Side-chain preferences at a nanobody interface with an AraC family regulator

The target was an AraC family transcriptional regulator from Comamonas kerstersii, and the sequence used may represent a single domain of it.

Target sequence: MEAIACFIQENLEQAEMPLPVPGDRQRLIEARALLEQNYGQEWSLQSLARAVGLNEKRLQQGFQALYGCSVHACLTRIRLNAAVAMLKRGTSVTETAACCGFANLSHFSRMFRGHTGITPKQCALGISPRIVQQDAPPFLL

Starting nanobody (VHH) sequence: QVQLVESGGALVQPGGSLRLSCAASGFAADAFSSRWYRQAPGKEREWVAGMFVPIGGTSYEDSVKGRFTISRDDARNTVYLQMNSLKPEDTAVYYCNVQGGDDYWGQGTQVTVSS

Folding the sequences together gives this model.
Amino acid sequence: MEAIACFIQENLEQAEMPLPVPGDRQRLIEARALLEQNYGQEWSLQSLARAVGLNEKRLQQGFQALYGCSVHACLTRIRLNAAVAMLKRGTSVTETAACCGFANLSHFSRMFRGHTGITPKQCALGISPRIVQQDAPPFLL
Amino acid sequence: QVQLVESGGALVQPGGSLRLSCAASGFAADAFSSRWYRQAPGKEREWVAGMFVPIGGTSYEDSVKGRFTISRDDARNTVYLQMNSLKPEDTAVYYCNVQGGDDYWGQGTQVTVSS
């Protein structure tokens, strides 16, 4: 009886000292930070999953559960939100598209207008973009 | 055998700086993503900074961004965390992590920020 109580106490103490390895939530936080701080680089689902130690299915499912969007949709919103900030600071439309990872200016302009309701040029001239974050987590803003 | 050894943890005053080191042996650190985690007493281990391959990017948790810098010295097979403008809430055991086929951890180094 005393040996069983000691064993339970020792195992509880040992279990409390070795802390668990990070789960999927911490890896999803890493993945979002990677996209937010490196949005201008090329990304694939495979490369992001490998970078944070998840498989593609877990990464995509986790992004939907935690952030309310696919990896690709989240990256696109991150890029467009960064573009709004850059245009408001006076960065040119062409430079903004390139820095945000858009290879094609026509595609950038279409995506930007779909996101904000105005053209990149209008945003650069001080016209306020509409709020289009209803379907995204607030921290993506 | 694969080993990670952290060092550089100390007691510092608020506003101070430290550089943590994570010496790797048994593999090339530039072949795999490297990370720093930290754990305050009674809390879960949380991610702090990462340096990722093959993309080569770095990233930081919001509360340390602009204050902490992760880097790597390939010649010494060592990952660093430069910590500036330290605050009491940065007090924790800091762990190095390297991820390849297996997930490797060091034993941690204590950082205490206190006046």

The site on the target comprised a proline-rich loop from Pro18 to Pro22, a helical face bearing Arg27, Glu30, Ala33, Leu34 and Gln37, a loop containing Asn38, Gln41 and Trp43, and a further helix presenting Arg50, Ala51 and Val52. Both chains are numbered sequentially, without an antibody numbering scheme. Each step introduced substitutions into the current lead, the best nanobody up to that point. All structures were generated by modelling, and effects on binding were predicted from them rather than measured.

1. Arg35→Leu/Phe52→Tyr altered CDR1 and CDR2. Arg35 had formed a salt bridge with target Glu30 and a hydrogen bond to the backbone of target Ala51, while Phe52 lay against target Leu34 and Ala51. The variant came out behind in the prediction. Tyr52 kept the phenylalanine's contacts and binder Tyr95 reached target Leu19, but Leu35 merely rested against Glu30, and binder Gln99 lost its hydrogen bond to target Arg27. The missing polar interactions probably outweighed the added packing.

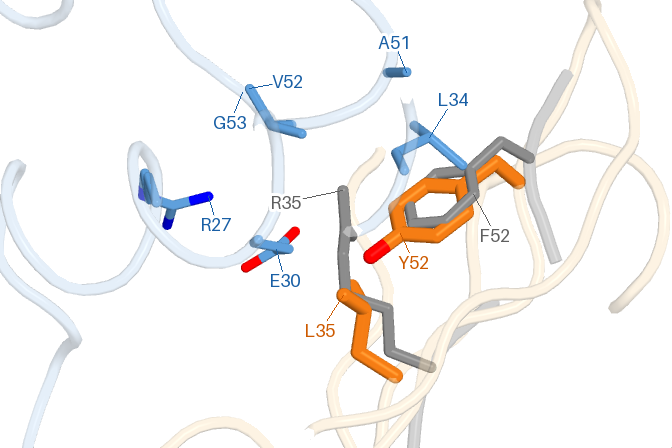
Phe52→Tyr and Arg35→Leu near target Arg27, Glu30, Leu34 and Ala51, with old side chains gray, new ones orange and target residues blue. Each close-up shows one of several predicted models, with close polar atoms joined by dashes; the text counts only contacts that most of the models share.

2. In Arg35→Thr/Pro54→Leu/Thr58→Ile, the partner of target Glu30 changed along with two CDR2 residues. Pro54 had made no consistent contact, whereas the backbone of Thr58 bonded to target Asn38. Computed binding went down sharply, and no reliable complex emerged. Threonine lacks arginine's reach and charge, which plausibly contributed.

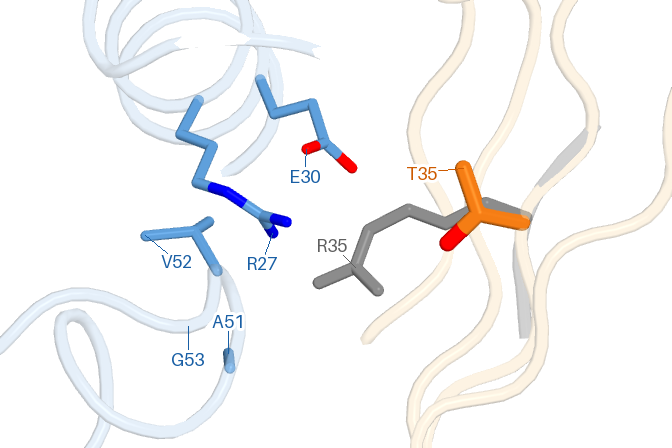
Arg35→Thr overlaid on the earlier pose, near target Arg27, Glu30 and Ala51.

3. Ser59→Thr/Gln99→Ser replaced a CDR2 serine nestled against target Ala33, Leu34 and Gln37, and the CDR3 glutamine bonded to target Arg27. The modelled interface deteriorated severely, leaving the nanobody's placement uncertain. An extra methyl group may have crowded the helix, or Ser99 may have fallen short of Arg27.

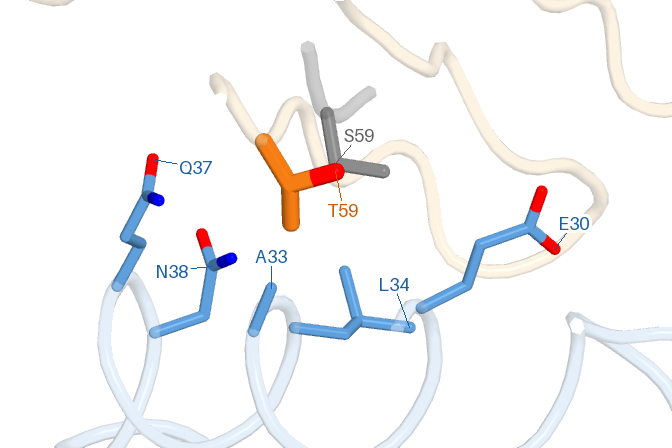
Ser59→Thr beside target Ala33, Leu34 and Gln37.

4. Arg35→Phe/Ser59→Arg exchanged the arginine paired with target Glu30 and the serine facing target Ala33 and Leu34. The combination was predicted to be highly damaging and yielded no dependable binding geometry. Phenylalanine cannot form a salt bridge, and arginine was probably too bulky for the space that serine had occupied.

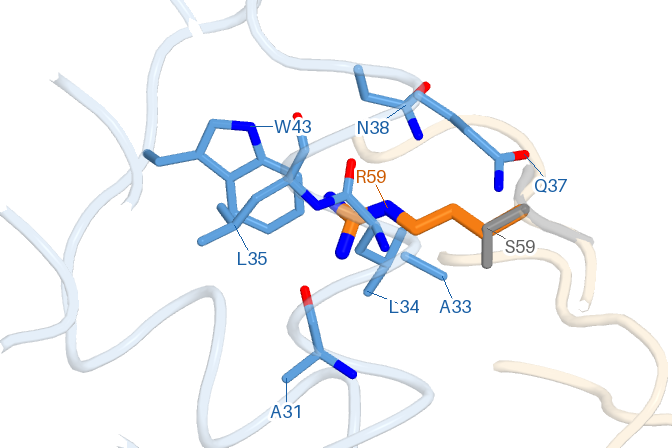
Ser59→Arg superimposed on the earlier pose, with target Ala33, Leu34, Gln37 and Asn38.

5. Ser33→Tyr/Gln99→Glu involved a CDR1 serine that only grazed target Ala51 and the glutamine bonded to target Arg27. The variant underperformed badly in silico, and its contacts could not be assigned. Glutamate might have complemented Arg27, but could also have been repelled by target Glu30, and the tyrosine ring may have lacked room.

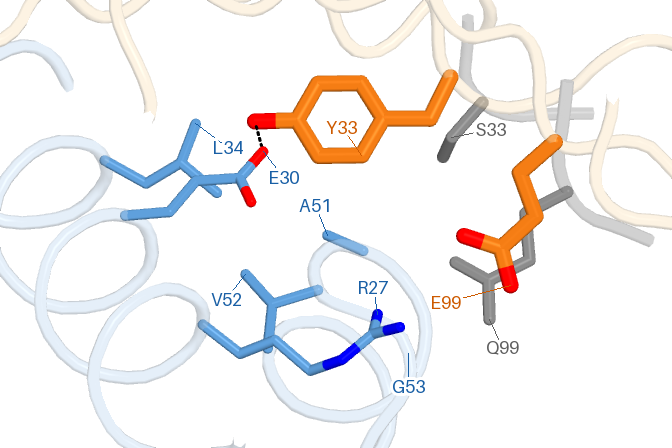
Ser33→Tyr and Gln99→Glu near target Arg27, Glu30 and Ala51.

6. Ser33→Leu/Ser59→Phe put hydrophobic residues in place of the serines next to target Ala51 and target Ala33, respectively. The design came out far behind in the prediction, without a settled orientation. Although these target surfaces were nonpolar, the chains may already have been too close there to admit larger groups.

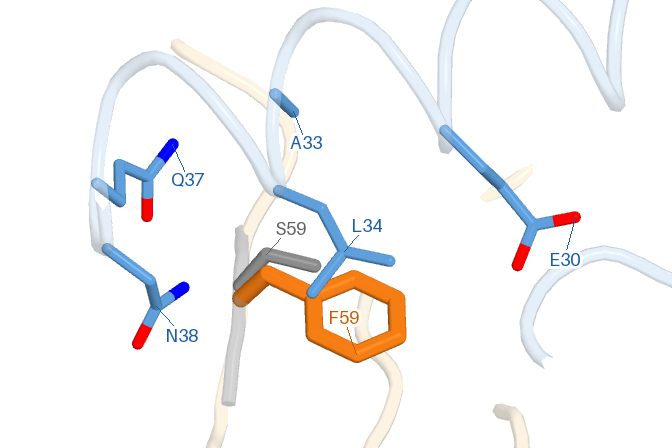
Ser59→Phe placed on the earlier pose, beside target Ala33, Leu34 and Gln37.

7. Phe52→Ile/Asp103→Tyr changed the ring lying on target Leu34 and Ala51, and the CDR3 aspartate that formed a salt bridge with target Arg27. There was a steep fall in computed binding, and no trustworthy arrangement was found. Loss of the charge pair, the flat aromatic surface or both could have been responsible.

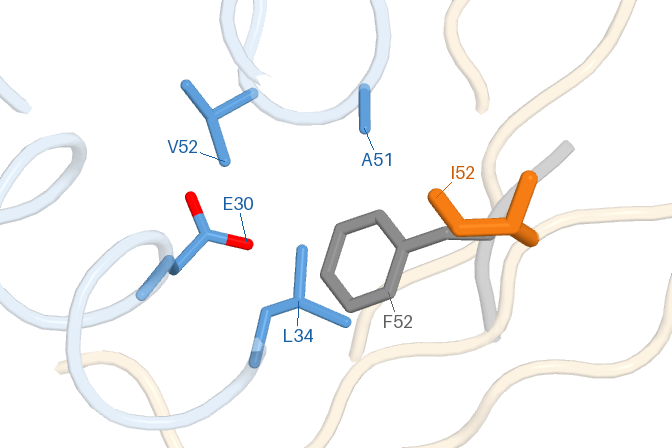
Phe52→Ile overlaid on the earlier pose, near target Glu30, Leu34 and Ala51.

8. Gly57→Ala/Thr58→Asp/Ser59→Asn rewrote a stretch of CDR2 that had brushed target Gln41, bonded through its backbone to target Asn38 and rested on the adjoining helix. The modelled interface deteriorated greatly, so the starting design remained the current lead. With no reliable complex to inspect, the cause was unclear, though crowding by Asn59 would fit the earlier results at that position.

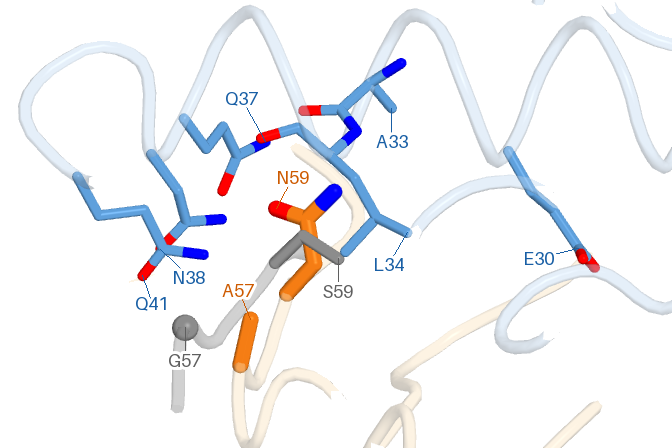
Ser59→Asn and Gly57→Ala with target Ala33, Leu34, Asn38 and Gln41.

9. Phe52→Tyr/Ile55→Met altered two CDR2 residues that shared target Leu34, with Phe52 also touching target Ala51 and Ile55 touching target Trp43. The variant came out far ahead in the prediction and became the current lead. Tyr52 lay against target Glu30 and Leu34 and hydrogen-bonded to the glutamate, while Met55 spanned Trp43 and Ala51. Binder Gln99 lost its bond to target Arg27. The added hydroxyl and flexible methionine may both have helped. Tyr52 had made no such bond alongside Leu35 in step 1, suggesting that its role depended on its neighbours.

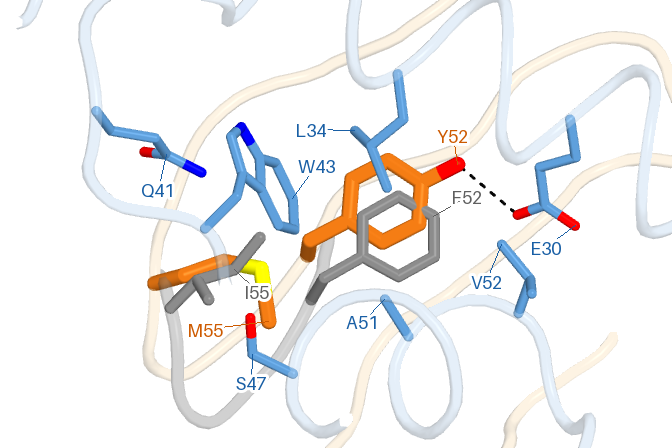
Ile55→Met and Phe52→Tyr among target Glu30, Leu34, Trp43 and Ala51.

10. Tyr52→Leu/Thr58→Gln replaced the tyrosine bonded to target Glu30 and the threonine whose backbone engaged target Asn38. This pair was predicted to be very damaging, and the nanobody could not be positioned with confidence. Leucine offers neither ring nor hydroxyl, a likely cost, although Gln58 may also have disturbed the loop.

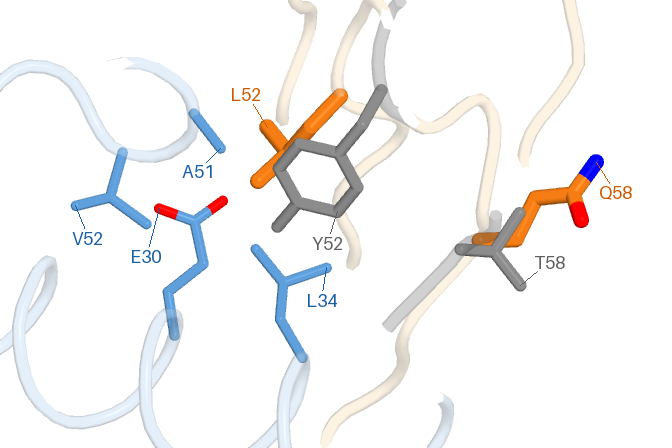
Tyr52→Leu and Thr58→Gln, shown with target Glu30, Leu34 and Ala51.

11. Arg35→Ile/Tyr52→Phe/Asp103→Asn changed two side chains bonded to target Glu30 and the one paired with target Arg27. Computed binding dropped heavily, and no convincing complex formed. The replacements could sustain neither the salt bridges nor the hydroxyl bond, suggesting that packing alone was insufficient on this charged part of the helix.

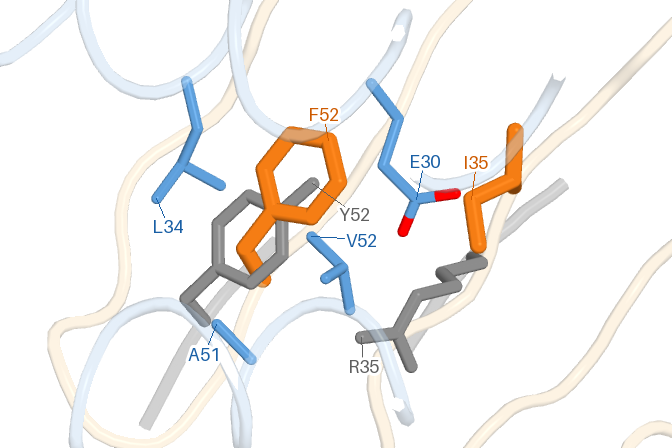
Tyr52→Phe and Arg35→Ile near target Glu30, Leu34 and Ala51.

12. Gly56→Lys/Gln99→Arg concerned two lightly engaged residues: Gly56 skimmed target Gln41, and Gln99 now only brushed target Arg27 and the stretch from Arg50 to Gly53. The modelled interface improved, and both substitutions were carried forward. In a shifted pose, the Lys56 backbone bonded to Gln41, while Arg99 bonded to the backbone of target Ala51 and leaned on target Val52. Exposed carbonyls at a helix end suit arginine, and the new bonds apparently outweighed its proximity to the similarly charged Arg27.

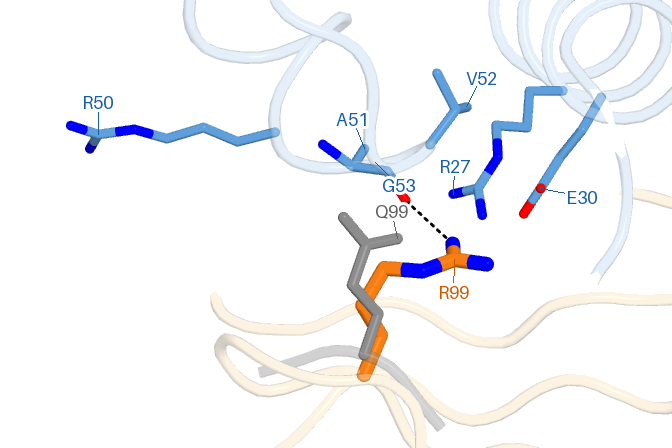
Gln99→Arg with target Arg27, Ala51, Val52 and Gly53.

13. Gly57→Lys/Ser59→Ile/Asp103→Ser replaced the glycine bordering target Asn38 and Gln41, the serine on target Ala33 and Leu34, and the partner of target Arg27. The design greatly underperformed the current lead in silico and had no well-defined placement. Added bulk in CDR2 and removal of the negative charge facing Arg27 were both plausible causes.

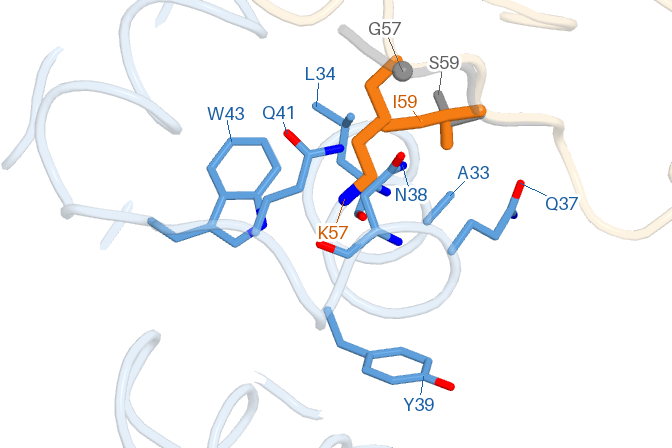
Ser59→Ile and Gly57→Lys superimposed on the earlier pose, near target Ala33, Leu34, Asn38 and Trp43.

14. Arg35→His/Tyr52→Phe/Arg99→Lys exchanged the side chains bonded to target Glu30 and the backbone of target Ala51 for chemical relatives. The prediction put this variant far behind, with its contacts unresolved. Histidine is shorter than arginine and mostly neutral, phenylalanine lacks the hydroxyl, and lysine cannot reproduce arginine's planar array of donors, so the polar network probably weakened.

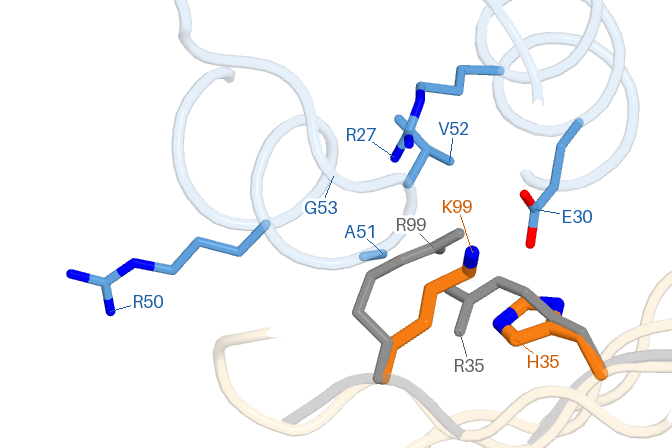
Arg99→Lys and Arg35→His placed on the earlier pose, near target Arg27, Glu30 and Ala51.

15. Ser59→Gly/Arg99→Ser shortened the residue lying on target Ala33 and Leu34 and the one engaging target Ala51 and Val52. Computed binding went down. The nanobody shifted, leaving Gly59 in marginal contact with target Leu34 and Gln37, and Ser99 just reaching target Arg27. Both replacements seemed too small to maintain their predecessors' interactions.

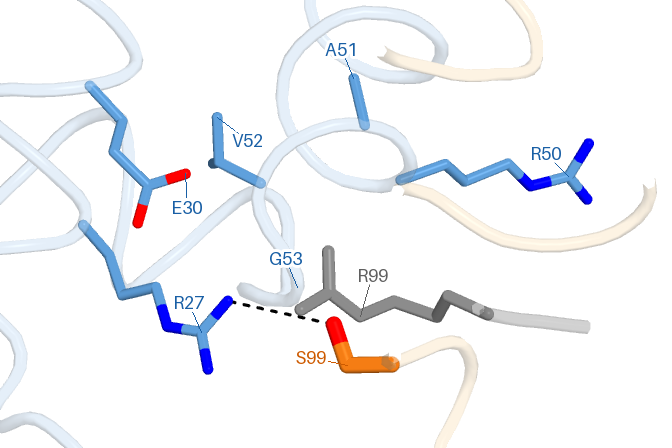
Arg99→Ser beside target Arg27, Ala51 and Val52.

16. Tyr52→Asp/Lys56→Asp introduced acids where tyrosine had bonded to target Glu30 and the lysine backbone to target Gln41. The change was predicted to be severely damaging, and no credible binding mode remained. Asp52 would have brought negative charge close to Glu30 while giving up aromatic packing on target Leu34, a likely part of the explanation.

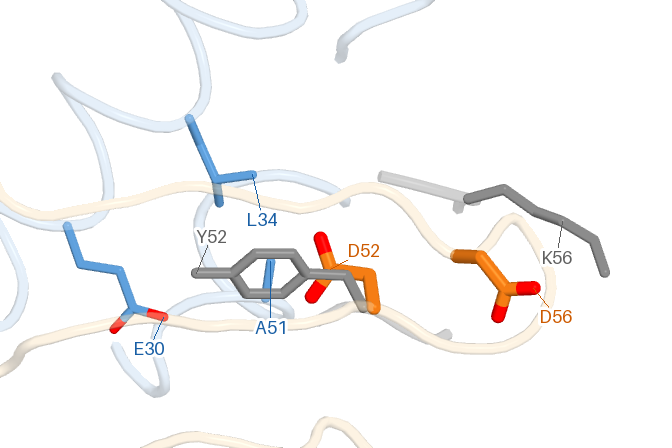
Tyr52→Asp and Lys56→Asp overlaid on the earlier pose, with target Glu30, Leu34 and Ala51.

17. Arg35→Tyr/Ser59→Asn/Asp103→Arg changed the salt-bridge partners of target Glu30 and Arg27, together with the serine against target Ala33 and Leu34. The modelled interface deteriorated drastically, and the nanobody adopted a different pose. Tyr35 met target Cys99, and Arg103 grazed target Glu95. Asn59 bonded to the backbones of target Gly40 and Gly101 and lay against target Gln41 and Glu42. Losing both charge pairs probably undermined the original orientation.

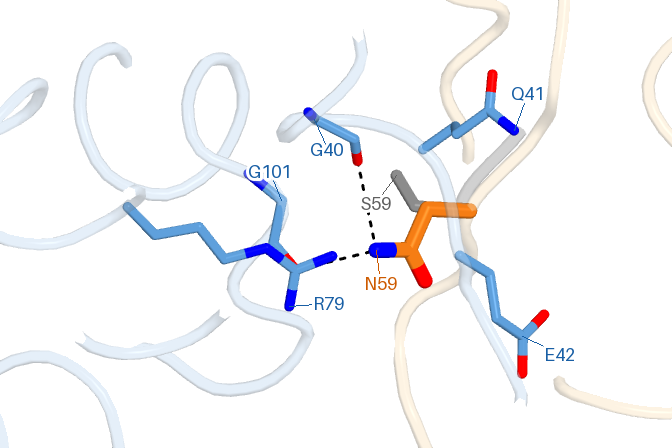
Ser59→Asn with the old binder laid onto the new pose, near target Gly40, Gln41, Glu42 and Gly101.

18. Phe32→Asp/Met55→Ile/Gly57→Ala altered a CDR1 residue with no persistent contact, the methionine now resting on target Gln41 and Trp43, and the glycine skimming target Asn38 and Gln41. The variant outperformed the current lead in silico and replaced it. Asp32 formed a salt bridge with target Arg50, Ile55 kept the methionine's partners, and Ala57 fitted against Asn38 and Trp43. As the pose shifted, binder Tyr52 left target Glu30 and Leu34, giving up its hydrogen bond, and settled on target Trp43 and Ala51. The new charge pair and nonpolar packing probably more than compensated.

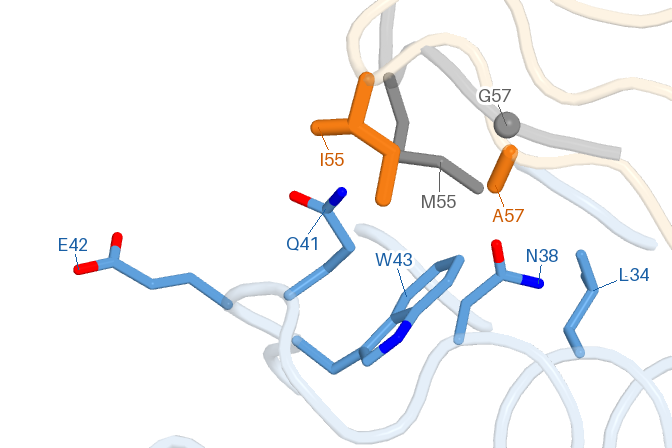
Met55→Ile and Gly57→Ala beside target Asn38, Gln41 and Trp43.

The design from step 18 was the best overall, coming out far ahead of the start in the prediction, with a confidently modelled interface. It carried Phe32→Asp/Phe52→Tyr/Gly56→Lys/Gly57→Ala/Gln99→Arg, position 55 having returned to isoleucine.

Final nanobody sequence: QVQLVESGGALVQPGGSLRLSCAASGFAADADSSRWYRQAPGKEREWVAGMYVPIKATSYEDSVKGRFTISRDDARNTVYLQMNSLKPEDTAVYYCNVRGGDDYWGQGTQVTVSS

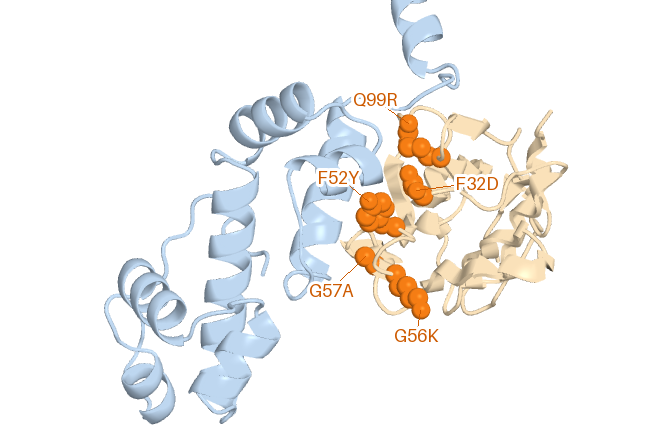
The whole final complex, with the target pale blue, the binder pale orange and side chains that differ from the start as orange spheres.

Because substitutions were always combined, preferences at individual positions remain inferences. The predictions favored a binder that matched the target's charges, with Arg35 opposite target Glu30, Asp103 opposite target Arg27 and Asp32 opposite target Arg50. Around the helix end at target Ala51, they favored hydrogen-bond donors, supplied by binder Ser33 and Arg35, and a long arginine at binder position 99, which finally rested on target Gly53.

In CDR2, the predictions favored tyrosine at 52, isoleucine or methionine at 55 and a small alanine at 57, all gathered around target Trp43. Lysine was accommodated at 56, and serine at 59 suited the close approach to target Ala33 and Leu34. The unchanged framework completed the interface: binder Trp47 lay along the helix, Tyr37, Arg45 and Trp105 met the proline-rich loop, and Tyr60 and Lys65 engaged target Gln37. The predictions disfavored every combination that replaced binder Arg35, Thr58, Ser59 or Asp103, put a bulky residue at 33, or removed the aromatic ring at 52.